The target is 5-carboxymethyl-2-hydroxymuconate Delta-isomerase, a bacterial enzyme. Its site is a largely helical surface that mixes hydrophobic and charged side chains, and a 73-residue minibinder meets it mainly through two helices.

Target sequence: MPHLILECSDNVASAVDFNPLFKTLHQLLADKLPTQITSCKSRIAVYDKYFIGNDFDNGSFVHLTIKILPGRTNELKSKLAQQILDILSAIICRCNFSKTAMSVEILDLSSQYFKK

Starting binder sequence: GHHHESALERALDLLEIAFSGYGRRNPRSPSDEAFLDALFEHALRSLRRAYPGDEAAVAEYRRSFERLRREYQ

Modelled complex:
């Protein structure tokens, strides 16, 4: 049921292998929500056309959206999102993208969420 | 003092989570090793900023990283 959607500029996608990040994030969510690790699904959307702020030069960005079943407290979601941002920052900064715009949010799935 | 242990404890907790998905049936690839190294170095920089000159904390953190690496081959 957790869905992880990572959106990034193509300069980041070409430099970073995100599979180890997703593996760690799945384990983290399994331990902390909690949830079953087999329920976590991650994907990357890569954008070759984007505009950041008022800068005409191409920059870089990474935005991670995590959708989970409702019922967890805002305190838990906030603490977890901050921890996940630190993990993401570690990967991105290692690749000389320390100026990359980075963001993480955790959202509740709709009450009309259905799966097979 | 004890105020330093909170940042060290957070760093070690994250490392244990990152390693805990690996074992004989799920070995680490070279990409996994690079990721774990990046986490270690990032947290080490943060630890040094939080506790300048505390080489005992750094040594403990480094020993714990190497222990986890052996345990979760």
């Amino acid at each position: 049921m957790p869905h992880l959607i990572l959106e990034c500029s193509d300069n980041v996608a070409s430099a970073v292998d995100f599979n180890p990040l997703f593996k760690t994030l799945h384990q983290l969510l399994a331990d902390k929500l909690p949830t079953q690790i087999t329920s976590c699904k991650s994907r990357i959307a890569v954008y070759d056309k984007y505009f950041i702020g008022n800068d005409f030069d191409n920059g870089s960005f990474v935005h991670l959206t995590i959708k989970i079943l409702p019922g967890r407290t805002n305190e838990l979601k906030s603490k977890l999102a901050q921890q996940i941002l630190d993990i993401l920052s570690a990967i991105i900064c290692r690749c000389n993208f320390s100026k990359t715009a980075m963001s993480v949010e955790i959202l509740d799935l709709s009450s009309q969420y259905f799966k097979k | 003092g004890h105020h330093h242990e909170s940042a060290l404890e957070r760093a070690l907790d994250l490392l244990e989570i990152a390693f805990s998905g690996y074992g004989r049936r799920n070995p680490r690839s070279p990409s996994d090793e690079a990721f774990l190294d990046a986490l270690f170095e990032h947290a080490l920089r943060s630890l040094r900023r939080a506790y300048p000159g505390d080489e005992a904390a750094v040594a403990e953190y480094r020993r714990s990283f190497e222990r986890l690496r052996r345990e979760y081959q």

All structures and outcomes here are computed predictions, untested by experiment. Each step makes one substitution in the current lead, which at first is the starting binder. The substituted residue is always the binder's.

## Step 1: position 14

Problem: Leu14, in the binder's first helix, packs against target Ile87. Is a variant with isoleucine in place of Leu14 predicted to bind better or worse?

Solution: Better, and it becomes the current lead. Ile14 touches the same target residue, so the contacts do not explain the gain. Its different branching may fit this hydrophobic spot more closely.

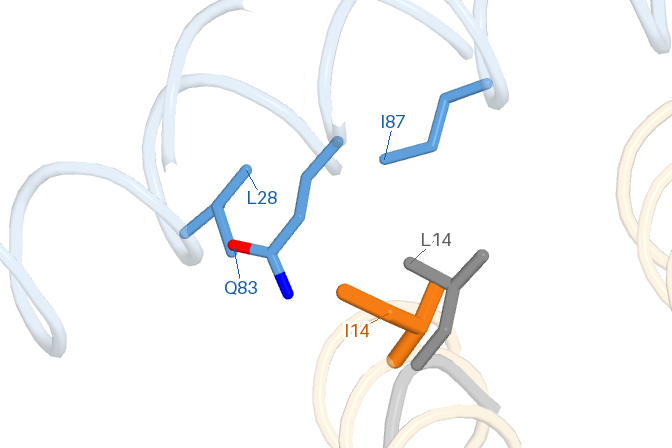
Isoleucine in place of Leu14 near target Leu28, Gln83 and Ile87, with the old side chain gray, the new one orange and target residues blue. Here and below, any dashes link polar atoms that lie close in one sampled model; the text counts only contacts that most of the models share.

## Step 2: position 32

Problem: Asp32, in the second helix, forms a salt bridge with target Lys23. Is leucine in place of Asp32 a favourable change?

Solution: No, predicted binding drops, and Asp32 stays. Leucine only grazes target Pro20 and cannot pair with the lysine, so the lost charge is a likely cause.

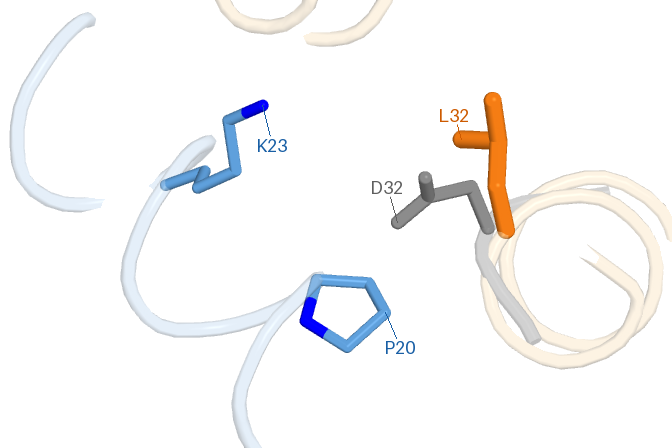
Leucine in place of Asp32, with target Pro20 and Lys23.

## Step 3: position 17

Problem: Ile17, in the first helix, rests against target Gln27 and Leu28. In which direction does tryptophan in place of Ile17 push predicted binding?

Solution: Sharply downward, so Ile17 stays. The variant has no reliable modelled position on the target, leaving no contacts to interpret. The rigid double ring may be too bulky here.

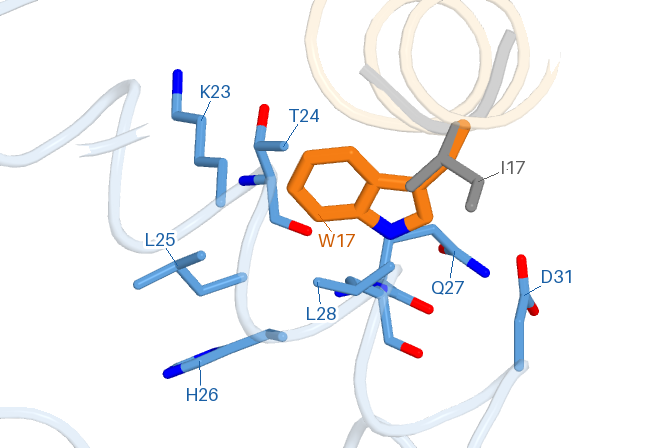
Tryptophan in place of Ile17, overlaid on the earlier design's pose, with target Lys23 through Leu28 and Asp31.

## Step 4: position 34

Problem: Ala34, in the second helix, makes a backbone hydrogen bond to target Arg94. What verdict does tryptophan in place of Ala34 earn?

Solution: Favourable; predicted binding goes up, and Trp34 joins Ile14 in the current lead. The ring lies against target Ile91, Arg94 and Cys95, probably covering surface that alanine is too short to reach. Binder Glu41 also comes to rest on that arginine.

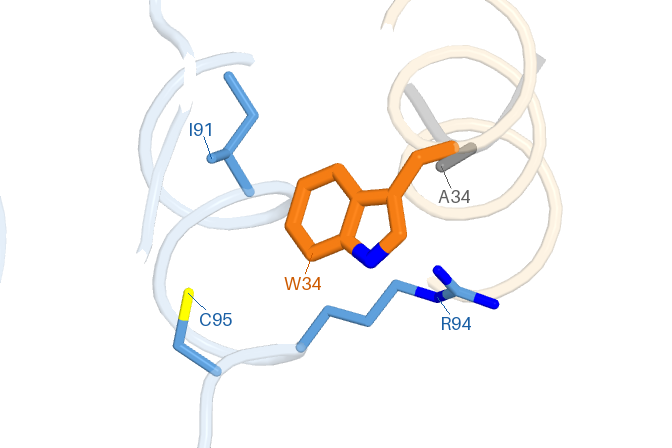
Tryptophan in place of Ala34, with target Ile91, Arg94 and Cys95.

## Step 5: position 42

Problem: His42, in the second helix, hydrogen-bonds to target Asp86 and packs against target Ala90. Does asparagine in place of His42 make a better or worse binder?

Solution: Neither; predicted binding is about the same, and His42 stays. Asparagine keeps both contacts, which suggests that its amide can stand in for the ring.

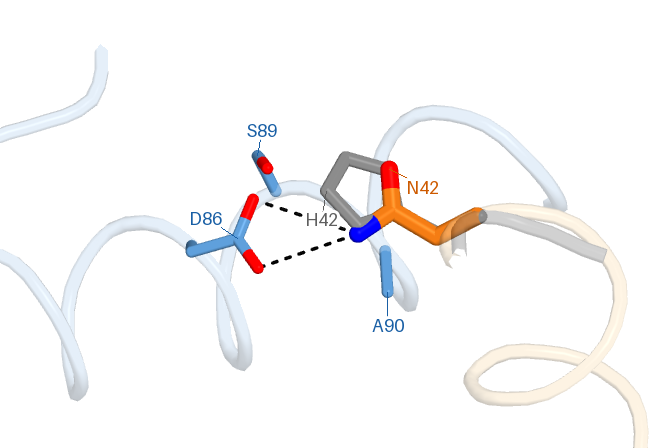
Asparagine in place of His42, with target Asp86, Ser89 and Ala90.

## Step 6: position 32

Problem: Asp32 pairs with target Lys23. Would glutamate in place of Asp32 be favourable?

Solution: It is predicted to be neutral, so Asp32 stays. Glutamate preserves the salt bridge and adds packing against target Pro20. Set beside the leucine result, this suggests that charge matters more than length here.

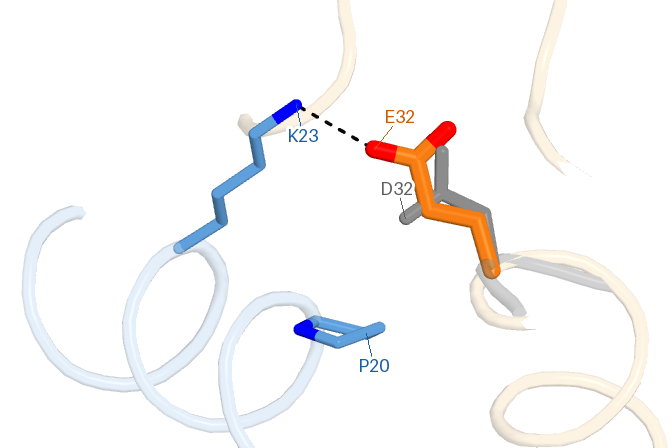
Glutamate in place of Asp32, with target Pro20 and Lys23.

## Step 7: position 41

Problem: Glu41, in the second helix, packs against target Arg94 and forms a salt bridge with it. Which way does lysine in place of Glu41 move predicted binding?

Solution: Nowhere much, and Glu41 stays. Lysine brings a positive charge close to the arginine, but binder Asp37 takes over the salt bridge, which may offset the repulsion.

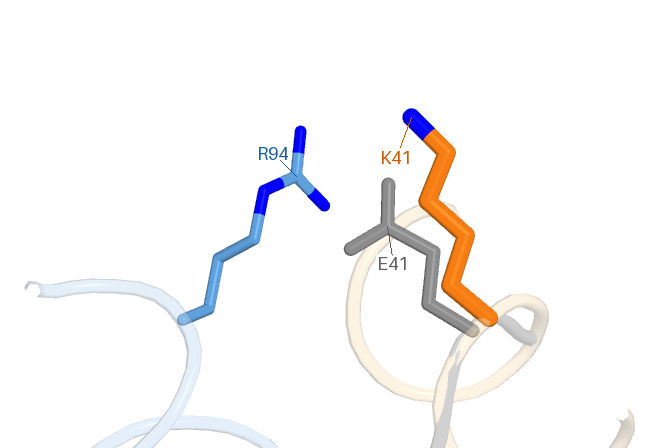
Lysine in place of Glu41, with target Arg94.

## Step 8: position 37

Problem: In the current lead, Asp37 of the second helix only brushes target Arg94. What is the verdict on glutamate in place of Asp37?

Solution: Neutral; predicted binding is flat, and Asp37 stays. The longer acid forms a salt bridge with the arginine, but a second partner alongside binder Glu41 may add little.

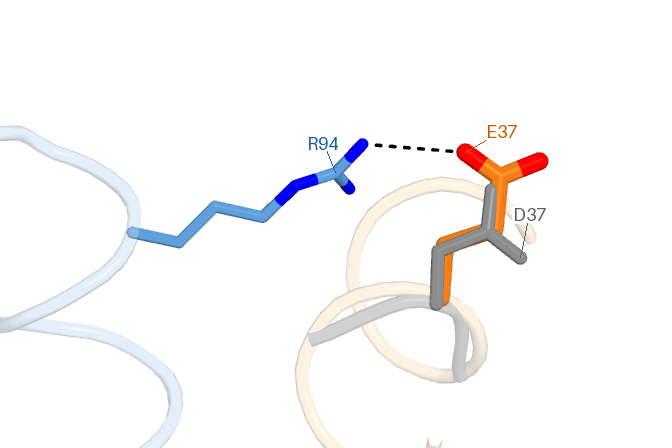
Glutamate in place of Asp37, with target Arg94.

## Step 9: position 38

Problem: Ala38, in the second helix, sits against target Arg94. With leucine in place of Ala38, does the design bind better or worse?

Solution: Far worse, by prediction, so Ala38 stays. Leucine adds contact with target Ile91, but binder Phe35 loses target Ile87 and binder Ser31 no longer packs on target Asp17. The added bulk probably wedges the helix out of position.

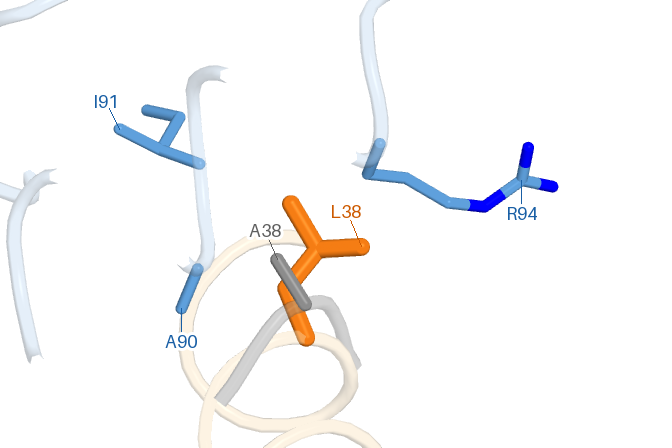
Leucine in place of Ala38, with target Ala90, Ile91 and Arg94.

## Step 10: position 22

Problem: Tyr22, in the first helix, packs against target Lys23. Is leucine in place of Tyr22 favourable?

Solution: Yes, predicted binding improves, and Leu22 joins Ile14 and Trp34 in the current lead. Leucine touches target Pro20 as well as Lys23, and binder Ser20 now meets target Gln27. The smaller side chain may let the helix settle more snugly, even though binder Arg25 ends up near the like-charged lysine.

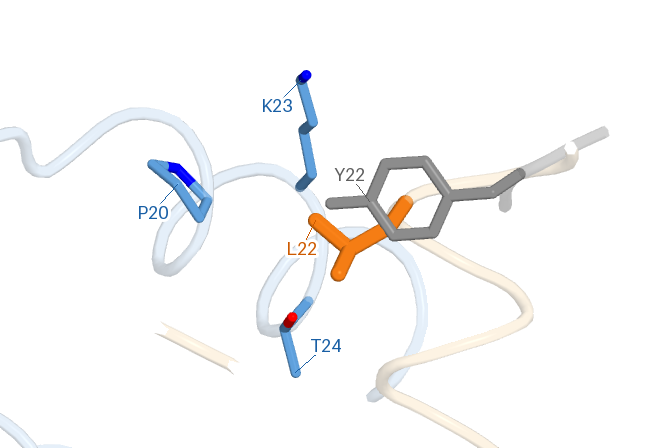
Leucine in place of Tyr22, with the old binder overlaid on the new pose and target Pro20, Lys23 and Thr24.

## Step 11: position 20

Problem: Ser20, in the first helix, lies against target Gln27. Where does threonine in place of Ser20 take predicted binding?

Solution: It stays put, and Ser20 is kept. Threonine makes the same contact, and its extra methyl group appears to find no new partner.

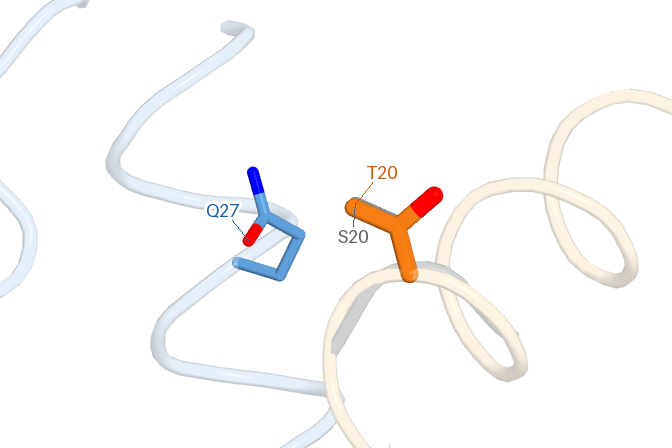
Threonine in place of Ser20, with target Gln27.

## Step 12: position 35

Problem: Phe35, in the second helix, packs against target Pro20, Leu21, Thr24, Ile87 and Ile91. How should methionine in place of Phe35 be judged?

Solution: Unfavourable; predicted binding goes down, and Phe35 stays. Methionine loses target Thr24 and Ile87 while keeping the rest. A slim, flexible chain probably fills this largely hydrophobic patch less well than a broad ring.

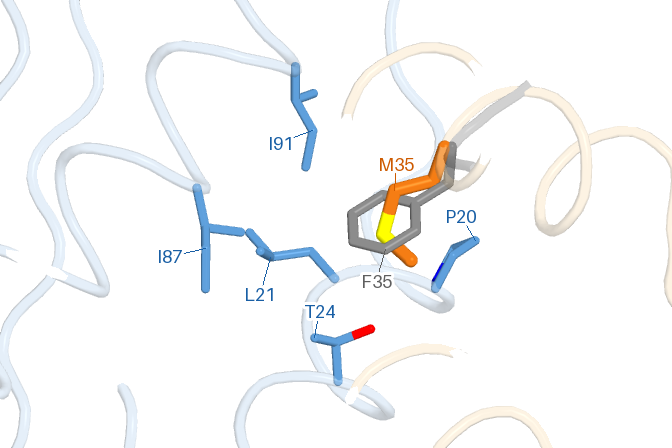
Methionine in place of Phe35, with target Pro20, Leu21, Thr24, Ile87 and Ile91.

## Step 13: position 42

Problem: His42 packs against target Asp86 and Ala90 and hydrogen-bonds to the aspartate. Does tryptophan in place of His42 strengthen or weaken predicted binding?

Solution: Neither, so His42 stays. Tryptophan keeps the packing but gives up the hydrogen bond. With asparagine also tolerated, this position seems undemanding about size.

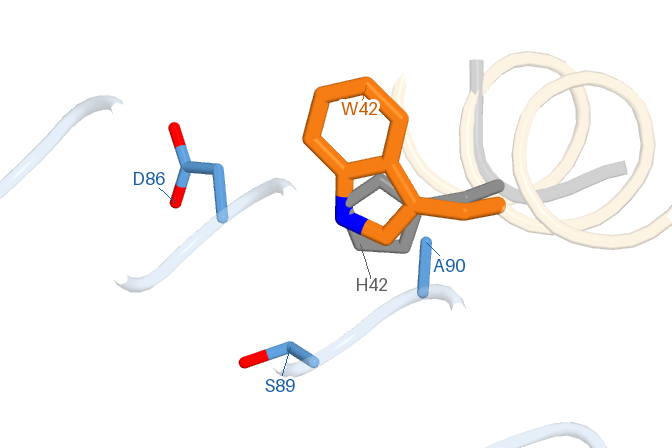
Tryptophan in place of His42, with target Asp86, Ser89 and Ala90.

## Step 14: position 17

Problem: Ile17 touches target Gln27 and Leu28. Is tyrosine in place of Ile17 a favourable change?

Solution: The prediction is neutral, and Ile17 stays. Tyrosine keeps those contacts, reaches target Asp31 and Lys32, and hydrogen-bonds to the aspartate. Lost salt bridges, from binder Glu5 to target Lys79 and binder Asp32 to target Lys23, may cancel the benefit. A single ring apparently fits where tryptophan does not.

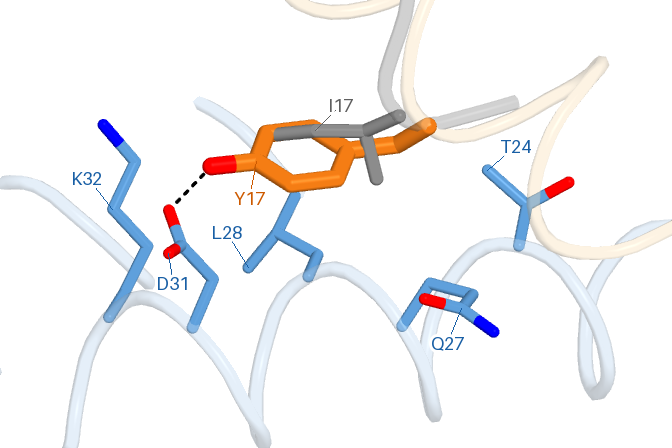
Tyrosine in place of Ile17, with target Thr24, Gln27, Leu28, Asp31 and Lys32.

## Step 15: position 38

Problem: Ala38 packs against target Arg94. In which direction does valine in place of Ala38 push predicted binding?

Solution: Downward, so Ala38 stays. Valine also touches target Ala90 and Ile91, yet binder Phe35 and Ser31 lose the same packing as they do with leucine. Even a modest increase in bulk seems to disturb the neighbours.

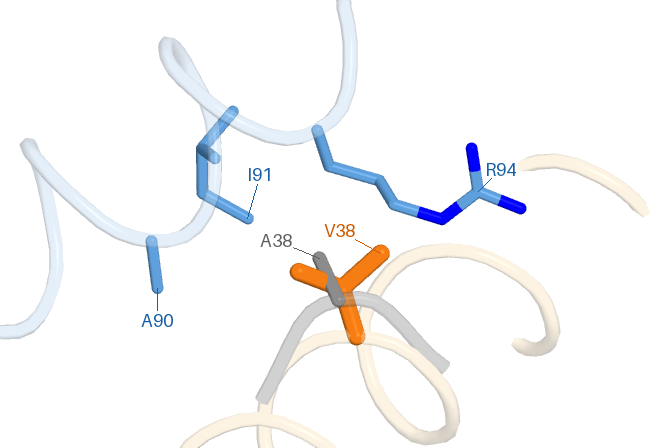
Valine in place of Ala38, with target Ala90, Ile91 and Arg94.

## Step 16: position 34

Problem: Trp34 lies against target Ile91, Arg94 and Cys95. What verdict goes to alanine in place of Trp34, now that Leu22 is present?

Solution: Unfavourable; predicted binding falls, and Trp34 stays. Alanine offers only a backbone hydrogen bond to target Arg94, and binder Glu41 stops packing there. The reversal supports the idea that the ring's coverage helps.

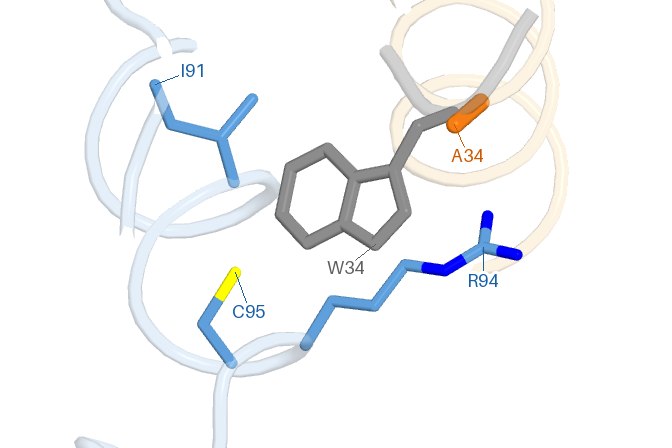
Alanine in place of Trp34, with target Ile91, Arg94 and Cys95.

## Step 17: position 39

Problem: Leu39, in the second helix, makes only glancing contact with target Ile87 and Ala90. Is a variant with phenylalanine in place of Leu39 expected to bind better or worse?

Solution: Much worse, and Leu39 stays. The ring packs against target Thr24, Ile87, Ala90 and Ile91, while binder Phe35 loses its contact with Thr24 and Ile87. The two rings probably compete for the same space.

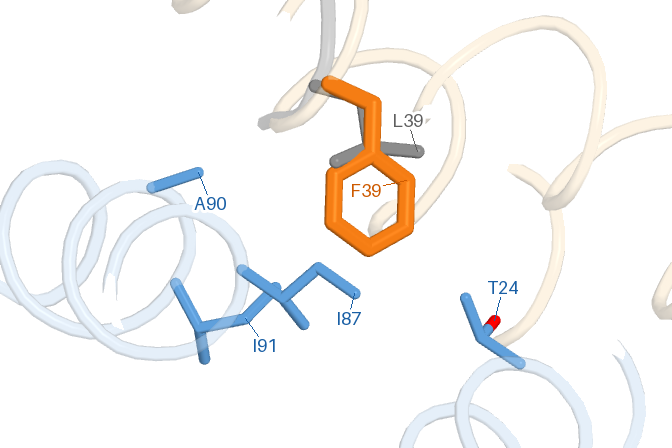
Phenylalanine in place of Leu39, with target Thr24, Ile87, Ala90 and Ile91.

## Step 18: position 38

Problem: Ala38 rests on target Arg94. Would glutamine in place of Ala38 be favourable?

Solution: No, predicted binding declines, and Ala38 stays. Glutamine touches target Ile91 and Arg94, but binder Trp34 loses the arginine and binder Phe35 loses target Ile87. Polar and hydrophobic replacements both do harm, which points to size as the likely cause.

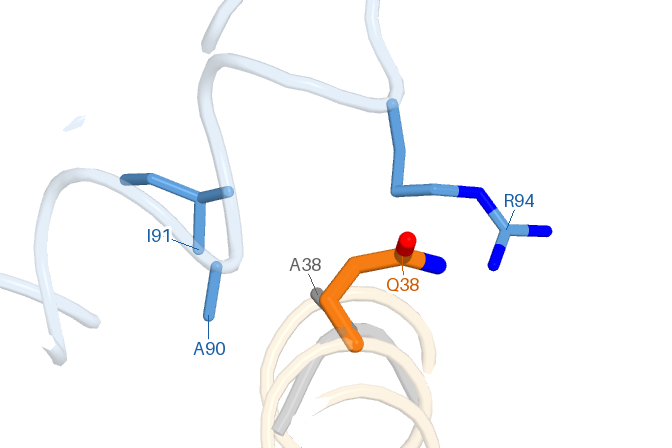
Glutamine in place of Ala38, with target Ala90, Ile91 and Arg94.

## Step 19: position 21

Problem: Gly21, in the first helix, is in faint contact with target Lys23 and Gln27. Which way does glutamate in place of Gly21 move predicted binding?

Solution: Steeply downward, so Gly21 stays. Glutamate hardly engages either residue and forms no salt bridge, while binder Ser20 loses target Gln27. The local contacts do not explain so large a drop, though the helix may need glycine's compactness or backbone freedom.

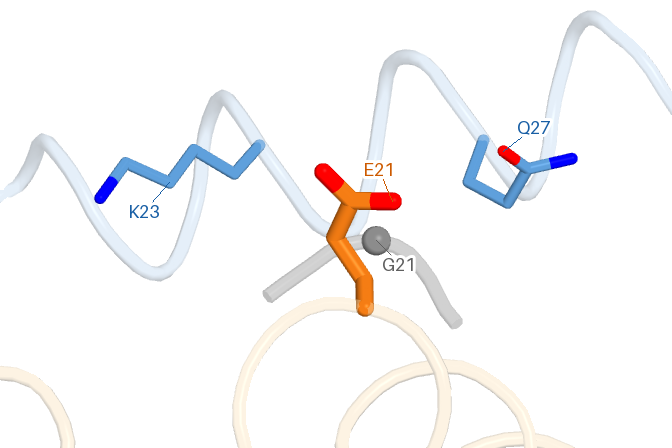
Glutamate in place of Gly21, with target Lys23 and Gln27.

## The resulting design

The best design carries isoleucine in place of Leu14, leucine in place of Tyr22 and tryptophan in place of Ala34. It is predicted to bind far better than the starting binder, with a confidently modelled interface.

Final binder sequence: GHHHESALERALDILEIAFSGLGRRNPRSPSDEWFLDALFEHALRSLRRAYPGDEAAVAEYRRSFERLRREYQ

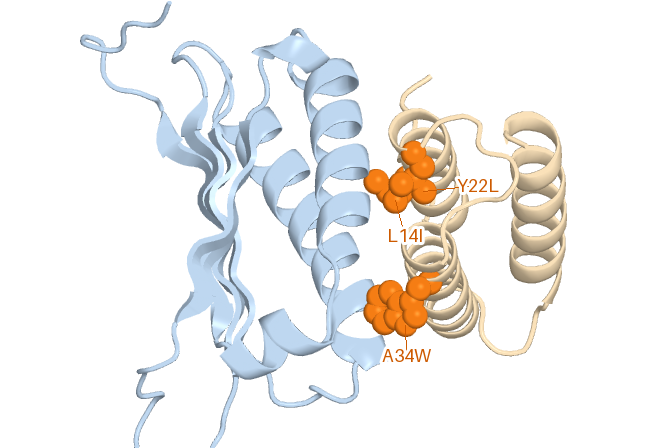
The whole final complex, with the target pale blue, the binder pale orange and the side chains that differ from the start as orange spheres.

## What this target wants

The predictions favour a well-fitted hydrophobic centre. Binder Phe35 spans target Pro20, Leu21, Thr24, Ile87 and Ile91, and a large ring at binder position 34 covers target Ile91, Arg94 and Cys95. From the first helix, they favour isoleucine at 14 against target Ile87, leucine at 22 against target Pro20 and Lys23, and isoleucine or tyrosine at 17 against target Gln27 and Leu28.

Around that centre, an acid at binder position 32 suits target Lys23. Binder positions 20, 37, 41 and 42 tolerate the substitutions tried, without predicted gain.

The predictions count against anything larger than alanine at binder position 38, phenylalanine at 39, tryptophan at 17 and glutamate at 21. Extra contacts appear to be a poor trade when they displace binder Phe35.